Client: The site on my target, an NAD-dependent epimerase/dehydratase domain-containing protein, features a phenylalanine on a helix, with acidic residues nearby.

The target sequence is: MPIKEDVRRNHGTPYALQKLIGEQYVCMYATLYGVPGISLIYSNVFGTRRQTEKGAYPNVLAAFSKQKKELGRLLITGDGEQTRDFIHVYDVVDANLKAALSDVGDGSVLNISSGRQTSINAIAGFFDCPVDYIEPRPGEARHLVLDPTKARDILGWSCKISLEKGIKLYFSS

My starting nanobody is: EVQLVESGGGVVQPGGSLRLSCVASRIDFRFNVMAWYRQTPGNQRDWLATISLGGYGNYADSVKGRFTVSRDNAKNTVYLQMNSLRPEDTALYYCRDKVDGYWGQGTLVTVSS

Backbone model:
């Protein structure tokens, strides 16, 4: 189920999310971006290879690119059917522009995400190399997908870059 | 509209083999990561295998060594070769487009003596 912004406040979710982000192999991360009165939480952001490798937290695309180059194979924890939310950097830039131009100034918190579930096996399939399945990490969430509805309602923002287009842009960089 | 159509299911004795096919229409098969799943009554669909864009297969432990996934991009078709079948392999088998999440209708495989 997509995660709504308020879950973190009511159920100990912020602590659980911080713990998941601290894991070595994270497909989603939260980043607060400061615009007066609006906070943006990103799902797993990707862009060009350089942009993706320079992110605040490594994501699976950057990890898989390194593994393919160095090992000739990809390492997946568990069965690879866990899902994450991937959003292209162009959609994140659009959200930041809309937030900067907005008059909303009361501490609103908005998920900036695609809202789509993408399995790690699907991501691995784009790298076209062998995969080894390794021990699952304790406490690894099966599905981590953010609900972007509030960003649509407040900013008129929605995700425009499909996974296919975003992945094509990633590999052509 | 994307359509995925599985075929090749049937009844087979333990130790036998079947080859399933999944024909895809109205998708860019060259940019398509495909997978096979199966479902027994009352349970969720279990992932079996994924095939990469260029044809690398990756498998669940339960079927590794017995099942082989392959693809023919010219025919927009993925295959699942199932060998050494067991009664526990009796299920409805689905193919899936892992990019957009489309499912086929399923083809029934029954393994019984």

Consultant: That is the target's Phe126, numbering each chain sequentially rather than by an antibody scheme. Every structure and binding verdict here comes from computation, not experiment.

Client: What affinity change is expected from the binder's Asn58 to Asp with Tyr59 to Trp?

Consultant: A large predicted decrease, with no reliable pose. Asn58 in CDR2 hydrogen-bonds to the target's Val131 backbone, while Tyr59 only grazes its Tyr133. Added charge or bulk could be responsible.

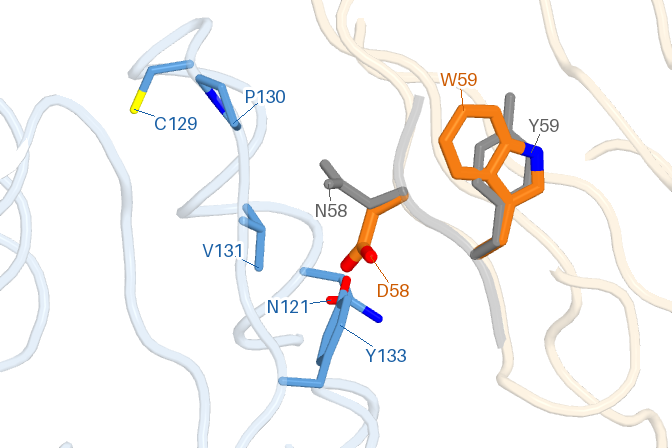
Asn58 to Asp and Tyr59 to Trp overlaid on the earlier pose near Val131 and Tyr133, with old side chains gray, new ones orange and target residues blue. In every panel, a dashed line is a polar contact in that particular model; the text counts only contacts that most of the models share.

Client: Evaluate the effect of Arg30 to Gly.

Consultant: Predicted affinity increases, making this the baseline. Neither residue at this CDR1 position touches the target steadily, so contacts don't explain the gain.

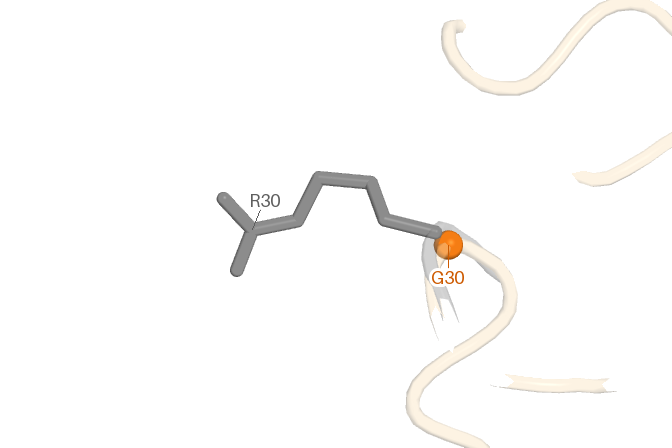
Arg30 to Gly, with no target residue close enough to draw.

Client: Can Val33 to His with Thr50 to Tyr be regarded as beneficial?

Consultant: No, it is predicted to be very detrimental, leaving no trustworthy pose. Val33 rests against the target's Gly125 and Phe126, and Thr50 brushes its Asn121. Either larger side chain might crowd the helix.

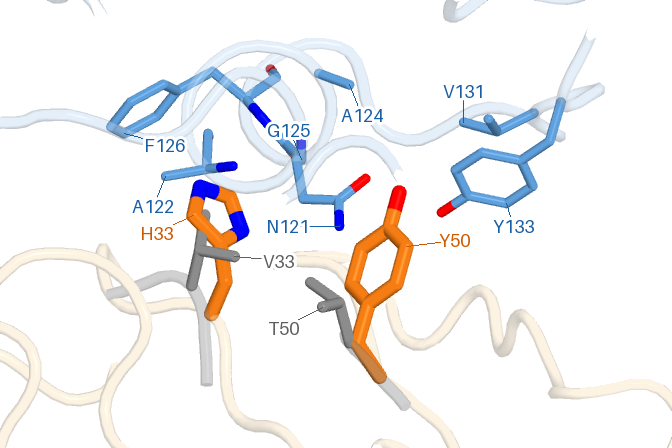
Val33 to His and Thr50 to Tyr beside Asn121, Gly125 and Phe126.

Client: Does Phe31 to Tyr with Ser52 to Asn retain less affinity than the baseline?

Consultant: Yes, far less is predicted, and the pose is uncertain. Phe31 nestles among the target's Phe126, Glu164, Ile167 and Lys168, while Ser52 hydrogen-bonds to its Asp128. Either substitution could be the cause.

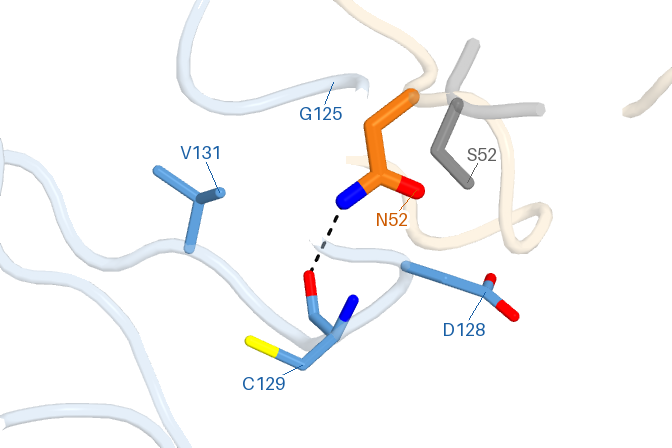
Ser52 to Asn near Gly125 and Asp128.

Client: What change is expected from Lys98 to Leu?

Consultant: A predicted increase, so it joins the baseline. Lys98 in CDR3 forms a salt bridge with the target's Glu81 and a hydrogen bond to its Ser119. Leucine gives up both and lies against Asn121 and Ala122. Perhaps those bonds don't repay the cost of taking a charge out of water.

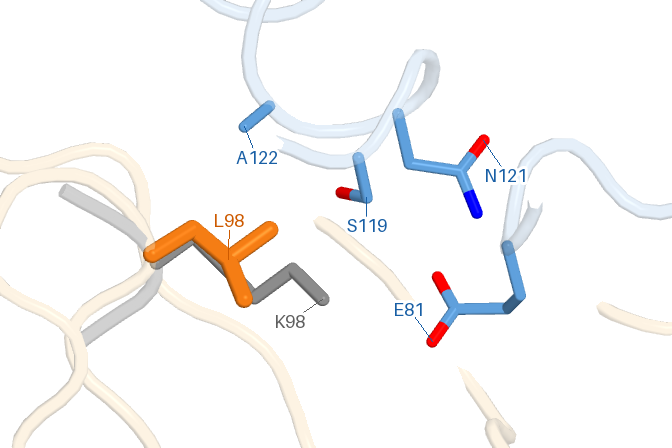
Lys98 to Leu among Glu81, Ser119, Asn121 and Ala122.

Client: How does Ser52 to Tyr affect affinity?

Consultant: Modelled affinity falls sharply, with no dependable pose. Serine fits against the target's Gly125 while bonding to its Asp128, and an aromatic ring probably has no room there.

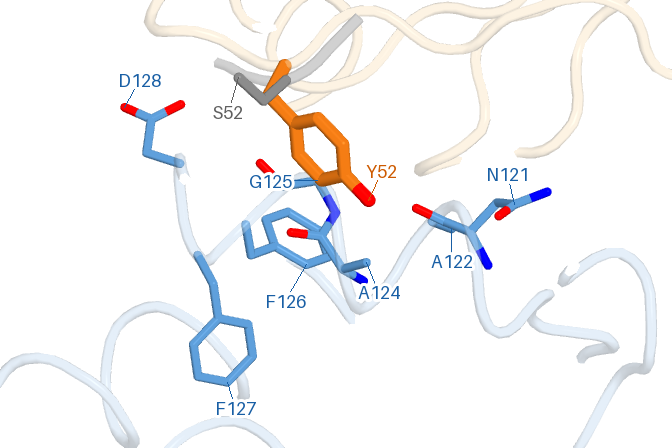
Ser52 to Tyr overlaid on the earlier pose near Gly125 and Asp128.

Client: Is Phe31 to Tyr with Val33 to Leu beneficial?

Consultant: No, the prediction is much worse, with no credible placement. Both original residues touch the target's Phe126, so enlarging them may overfill that region, though neither can be blamed individually.

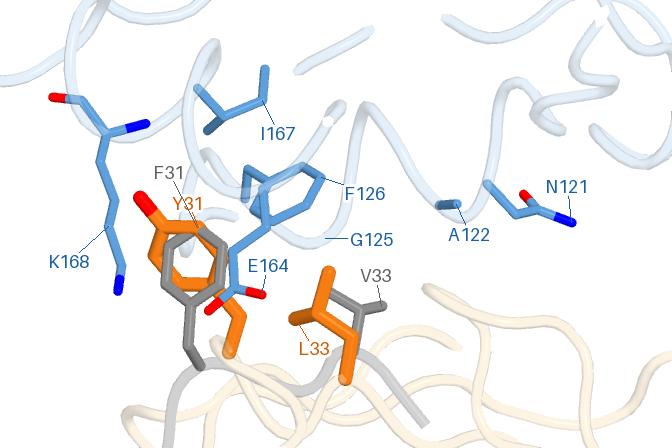
Phe31 to Tyr and Val33 to Leu around Gly125, Phe126 and Ile167.

Client: Does Asn32 to Ser with Leu98 to Met retain less affinity?

Consultant: No, it is predicted to hold more, and both enter the baseline. Position 32 has no steady contact either way. Met98 keeps the target's Ala122 but loses its Asn121, and the binder's Val99 now reaches the target's Glu164. The credit can't be divided.

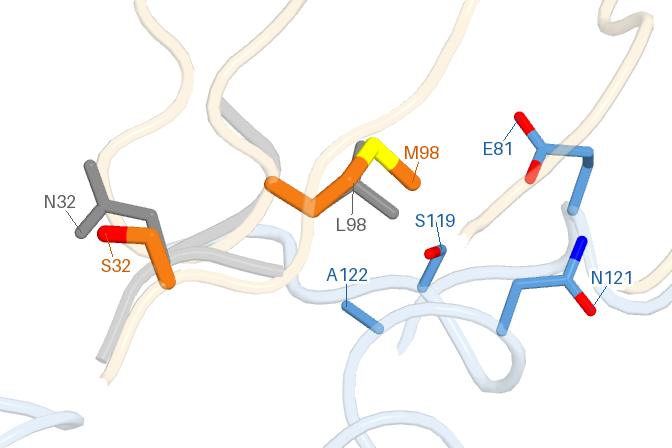
Leu98 to Met and Asn32 to Ser, with Glu81, Asn121 and Ala122.

Client: What is expected from Ser52 to Asn with Val99 to Tyr?

Consultant: A large drop in predicted affinity, without a settled pose. Ser52 bonds to the target's Asp128, and Val99 touches its Phe126 and Glu164. Both candidates with Asn52 fare badly, which suggests crowding there without isolating it.

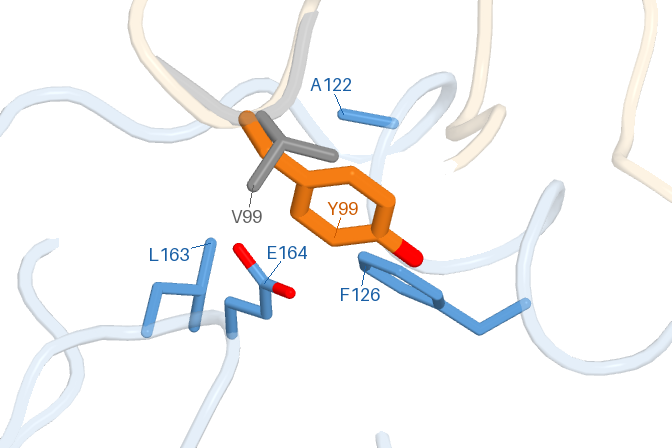
Val99 to Tyr overlaid on the earlier pose near Phe126 and Glu164.

Client: Evaluate Gly101 to Gln.

Consultant: No discernible effect on computed affinity, so glycine stays. Glutamine adds a hydrogen bond from CDR3 to the target's Gln117 backbone, where glycine has no steady contact. It may merely replace a bond to water.

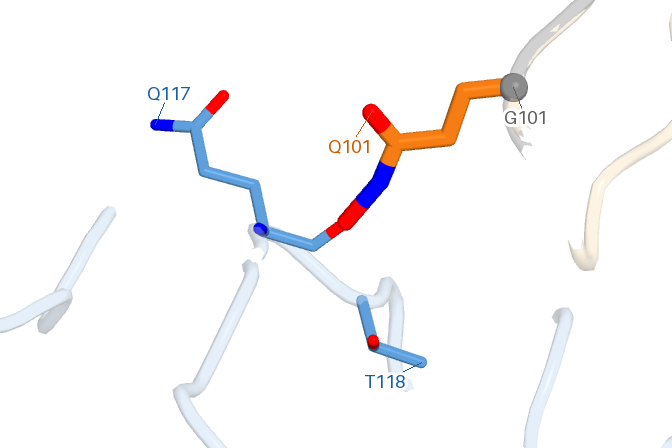
Gly101 to Gln beside Gln117 and Thr118.

Client: Does Val33 to Asn with Asn58 to Val help engagement?

Consultant: No, it is predicted to do severe harm, and no convincing pose emerges. It puts a polar group where valine meets the target's Phe126 and removes the side chain that bonds to its Val131. Either could matter.

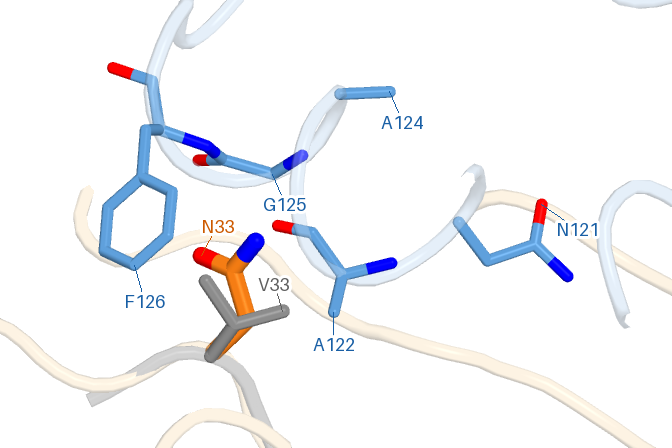
Val33 to Asn overlaid on the earlier pose near Gly125 and Phe126.

Client: Does Gly55 to Asp with Tyr59 to Asn retain less affinity?

Consultant: No, predicted affinity is about the same, and the baseline stands. Before and after, these positions only skim the target's Asp128 and Tyr133 respectively, which may explain the tolerance.

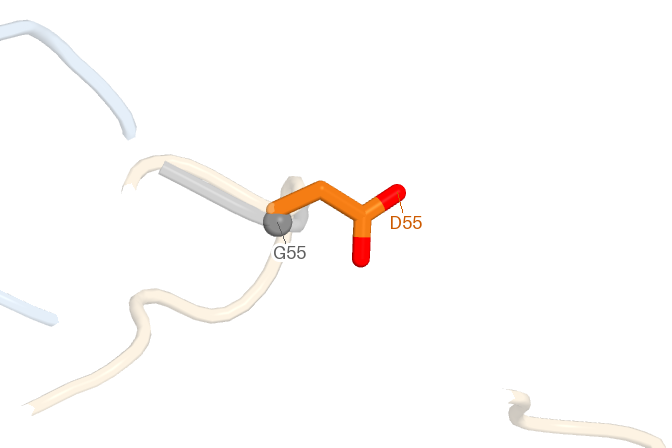
Gly55 to Asp, with no target residue within drawing range.

Client: What change is expected from Phe31 to Asn?

Consultant: A predicted decrease. Asparagine loses the target's Ile167 and only grazes its Phe126, Glu164 and Lys168. A small polar group seems a poor replacement for a ring covering that largely nonpolar surface.

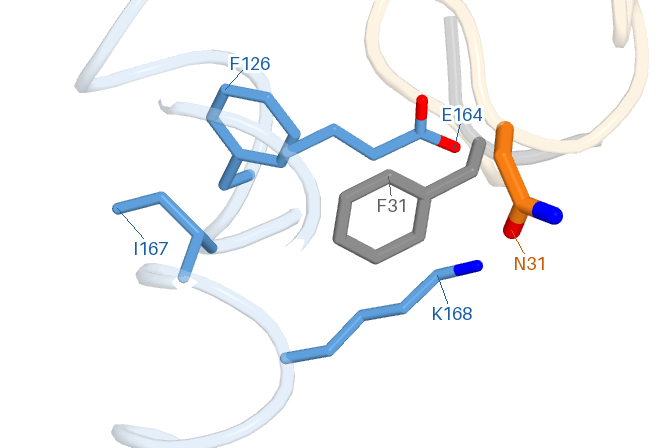
Phe31 to Asn facing Phe126, Glu164, Ile167 and Lys168.

Client: Evaluate Ser52 to Tyr on the current baseline.

Consultant: Predicted affinity again plunges, and the pose is unreliable. The substitutions adopted since evidently don't relieve the likely crowding beside the target's Gly125 and Asp128.

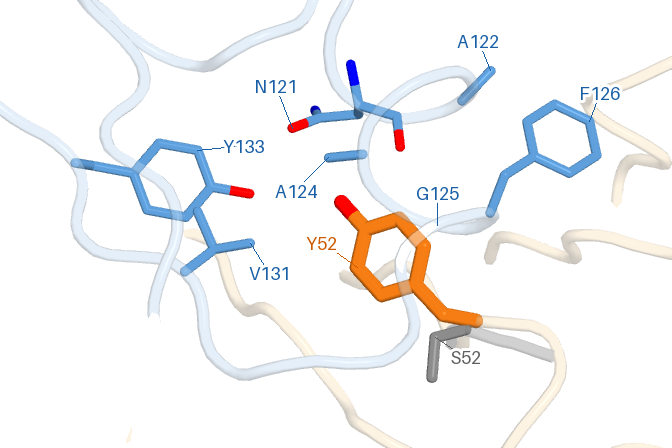
Ser52 to Tyr overlaid on the earlier pose near Gly125 and Phe126.

Client: Is Phe31 to His with Met98 to Tyr beneficial?

Consultant: No, it is detrimental in the model. His31 keeps only the target's Lys168, while Tyr98 gains a hydrogen bond to its Glu81 and contact with its Asn121. The loss at 31 may outweigh those gains, but the effects aren't separated.

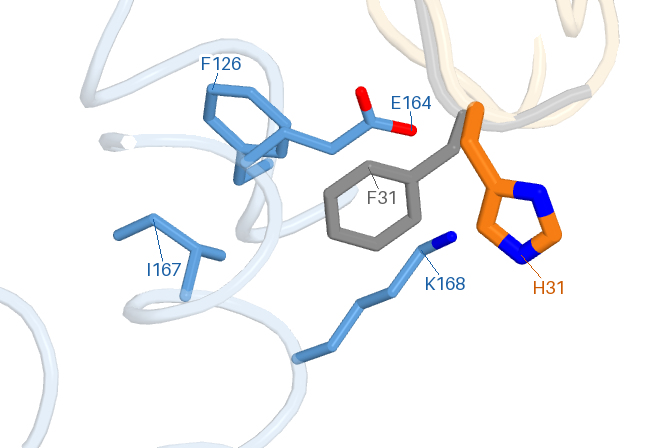
Phe31 to His facing Phe126, Ile167 and Lys168.

Client: Does Tyr56 to His retain less affinity?

Consultant: No, it is predicted to retain about the same, so tyrosine stays. Both rings lie along the target's Asp128, Cys129 and Pro130. Histidine's added hydrogen bond to Asp128 brings no evident benefit.

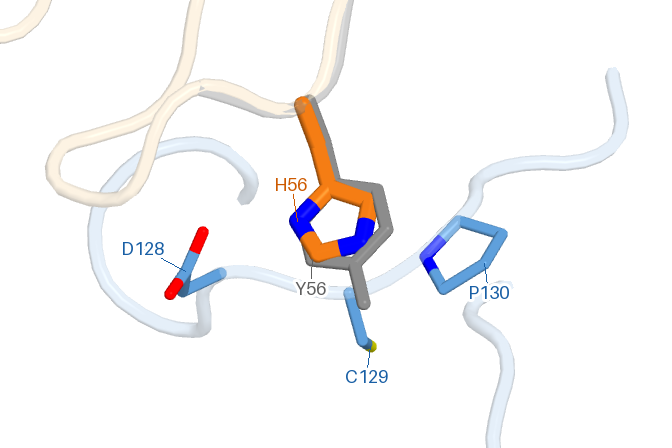
Tyr56 to His along Asp128, Cys129 and Pro130.

Client: What change is expected from Phe31 to Leu with Asn58 to Gly?

Consultant: None to speak of is predicted, so the baseline stays. Leu31 keeps only the target's Glu164, Gly58 loses the bond to its Val131, and the binder's Asp28 loses a salt bridge to its Lys168. Meanwhile, the binder's Trp47 and Thr50 settle against the target's Asp79 and Asn121, possibly compensating.

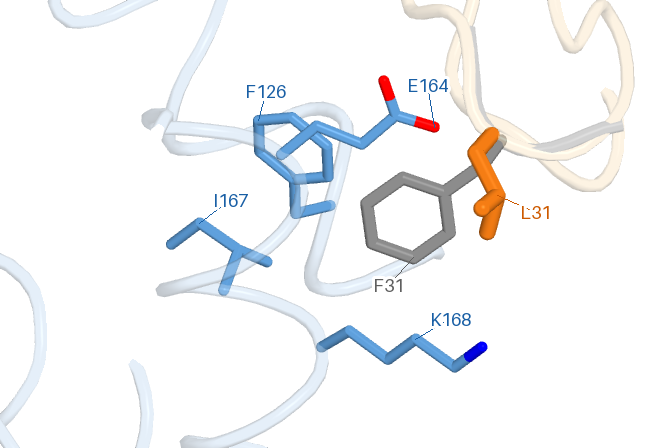
Phe31 to Leu facing Phe126, Glu164 and Ile167.

Client: Which design is best overall?

Consultant: The one with Arg30 to Gly, Asn32 to Ser and Lys98 to Met, predicted to bind far better than the start, with a confident interface: EVQLVESGGGVVQPGGSLRLSCVASRIDFGFSVMAWYRQTPGNQRDWLATISLGGYGNYADSVKGRFTVSRDNAKNTVYLQMNSLRPEDTALYYCRDMVDGYWGQGTLVTVSS

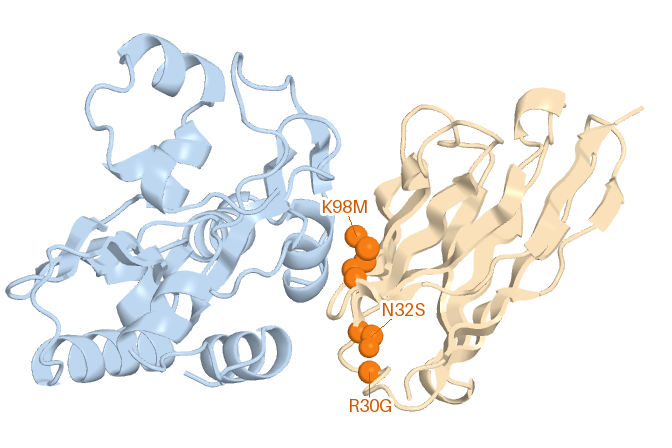
The final complex, target pale blue and binder pale orange, with side chains that differ from the start as orange spheres.

Client: What does this target want from a binder?

Consultant: The predictions favor nonpolar side chains around the target's Phe126: the binder's Phe31, Val33, Leu53 and Val99. They favor small Ser52 bonding to the target's Asp128, a ring at 56 along its loop, and leucine or methionine at 98 against its Ala122. The binder's Tyr37 and Trp47, never varied, meet the target's Glu81, and Asn58 bonds to its Val131, though one candidate manages without that bond. Gly30 is favored for reasons the contacts leave open.

The predictions argue against tyrosine at 52 and asparagine at 31. Replacing Val33 also looks risky, though it is only tried in pairs. Extra hydrogen bonds from positions 56 and 101 bring no predicted gain.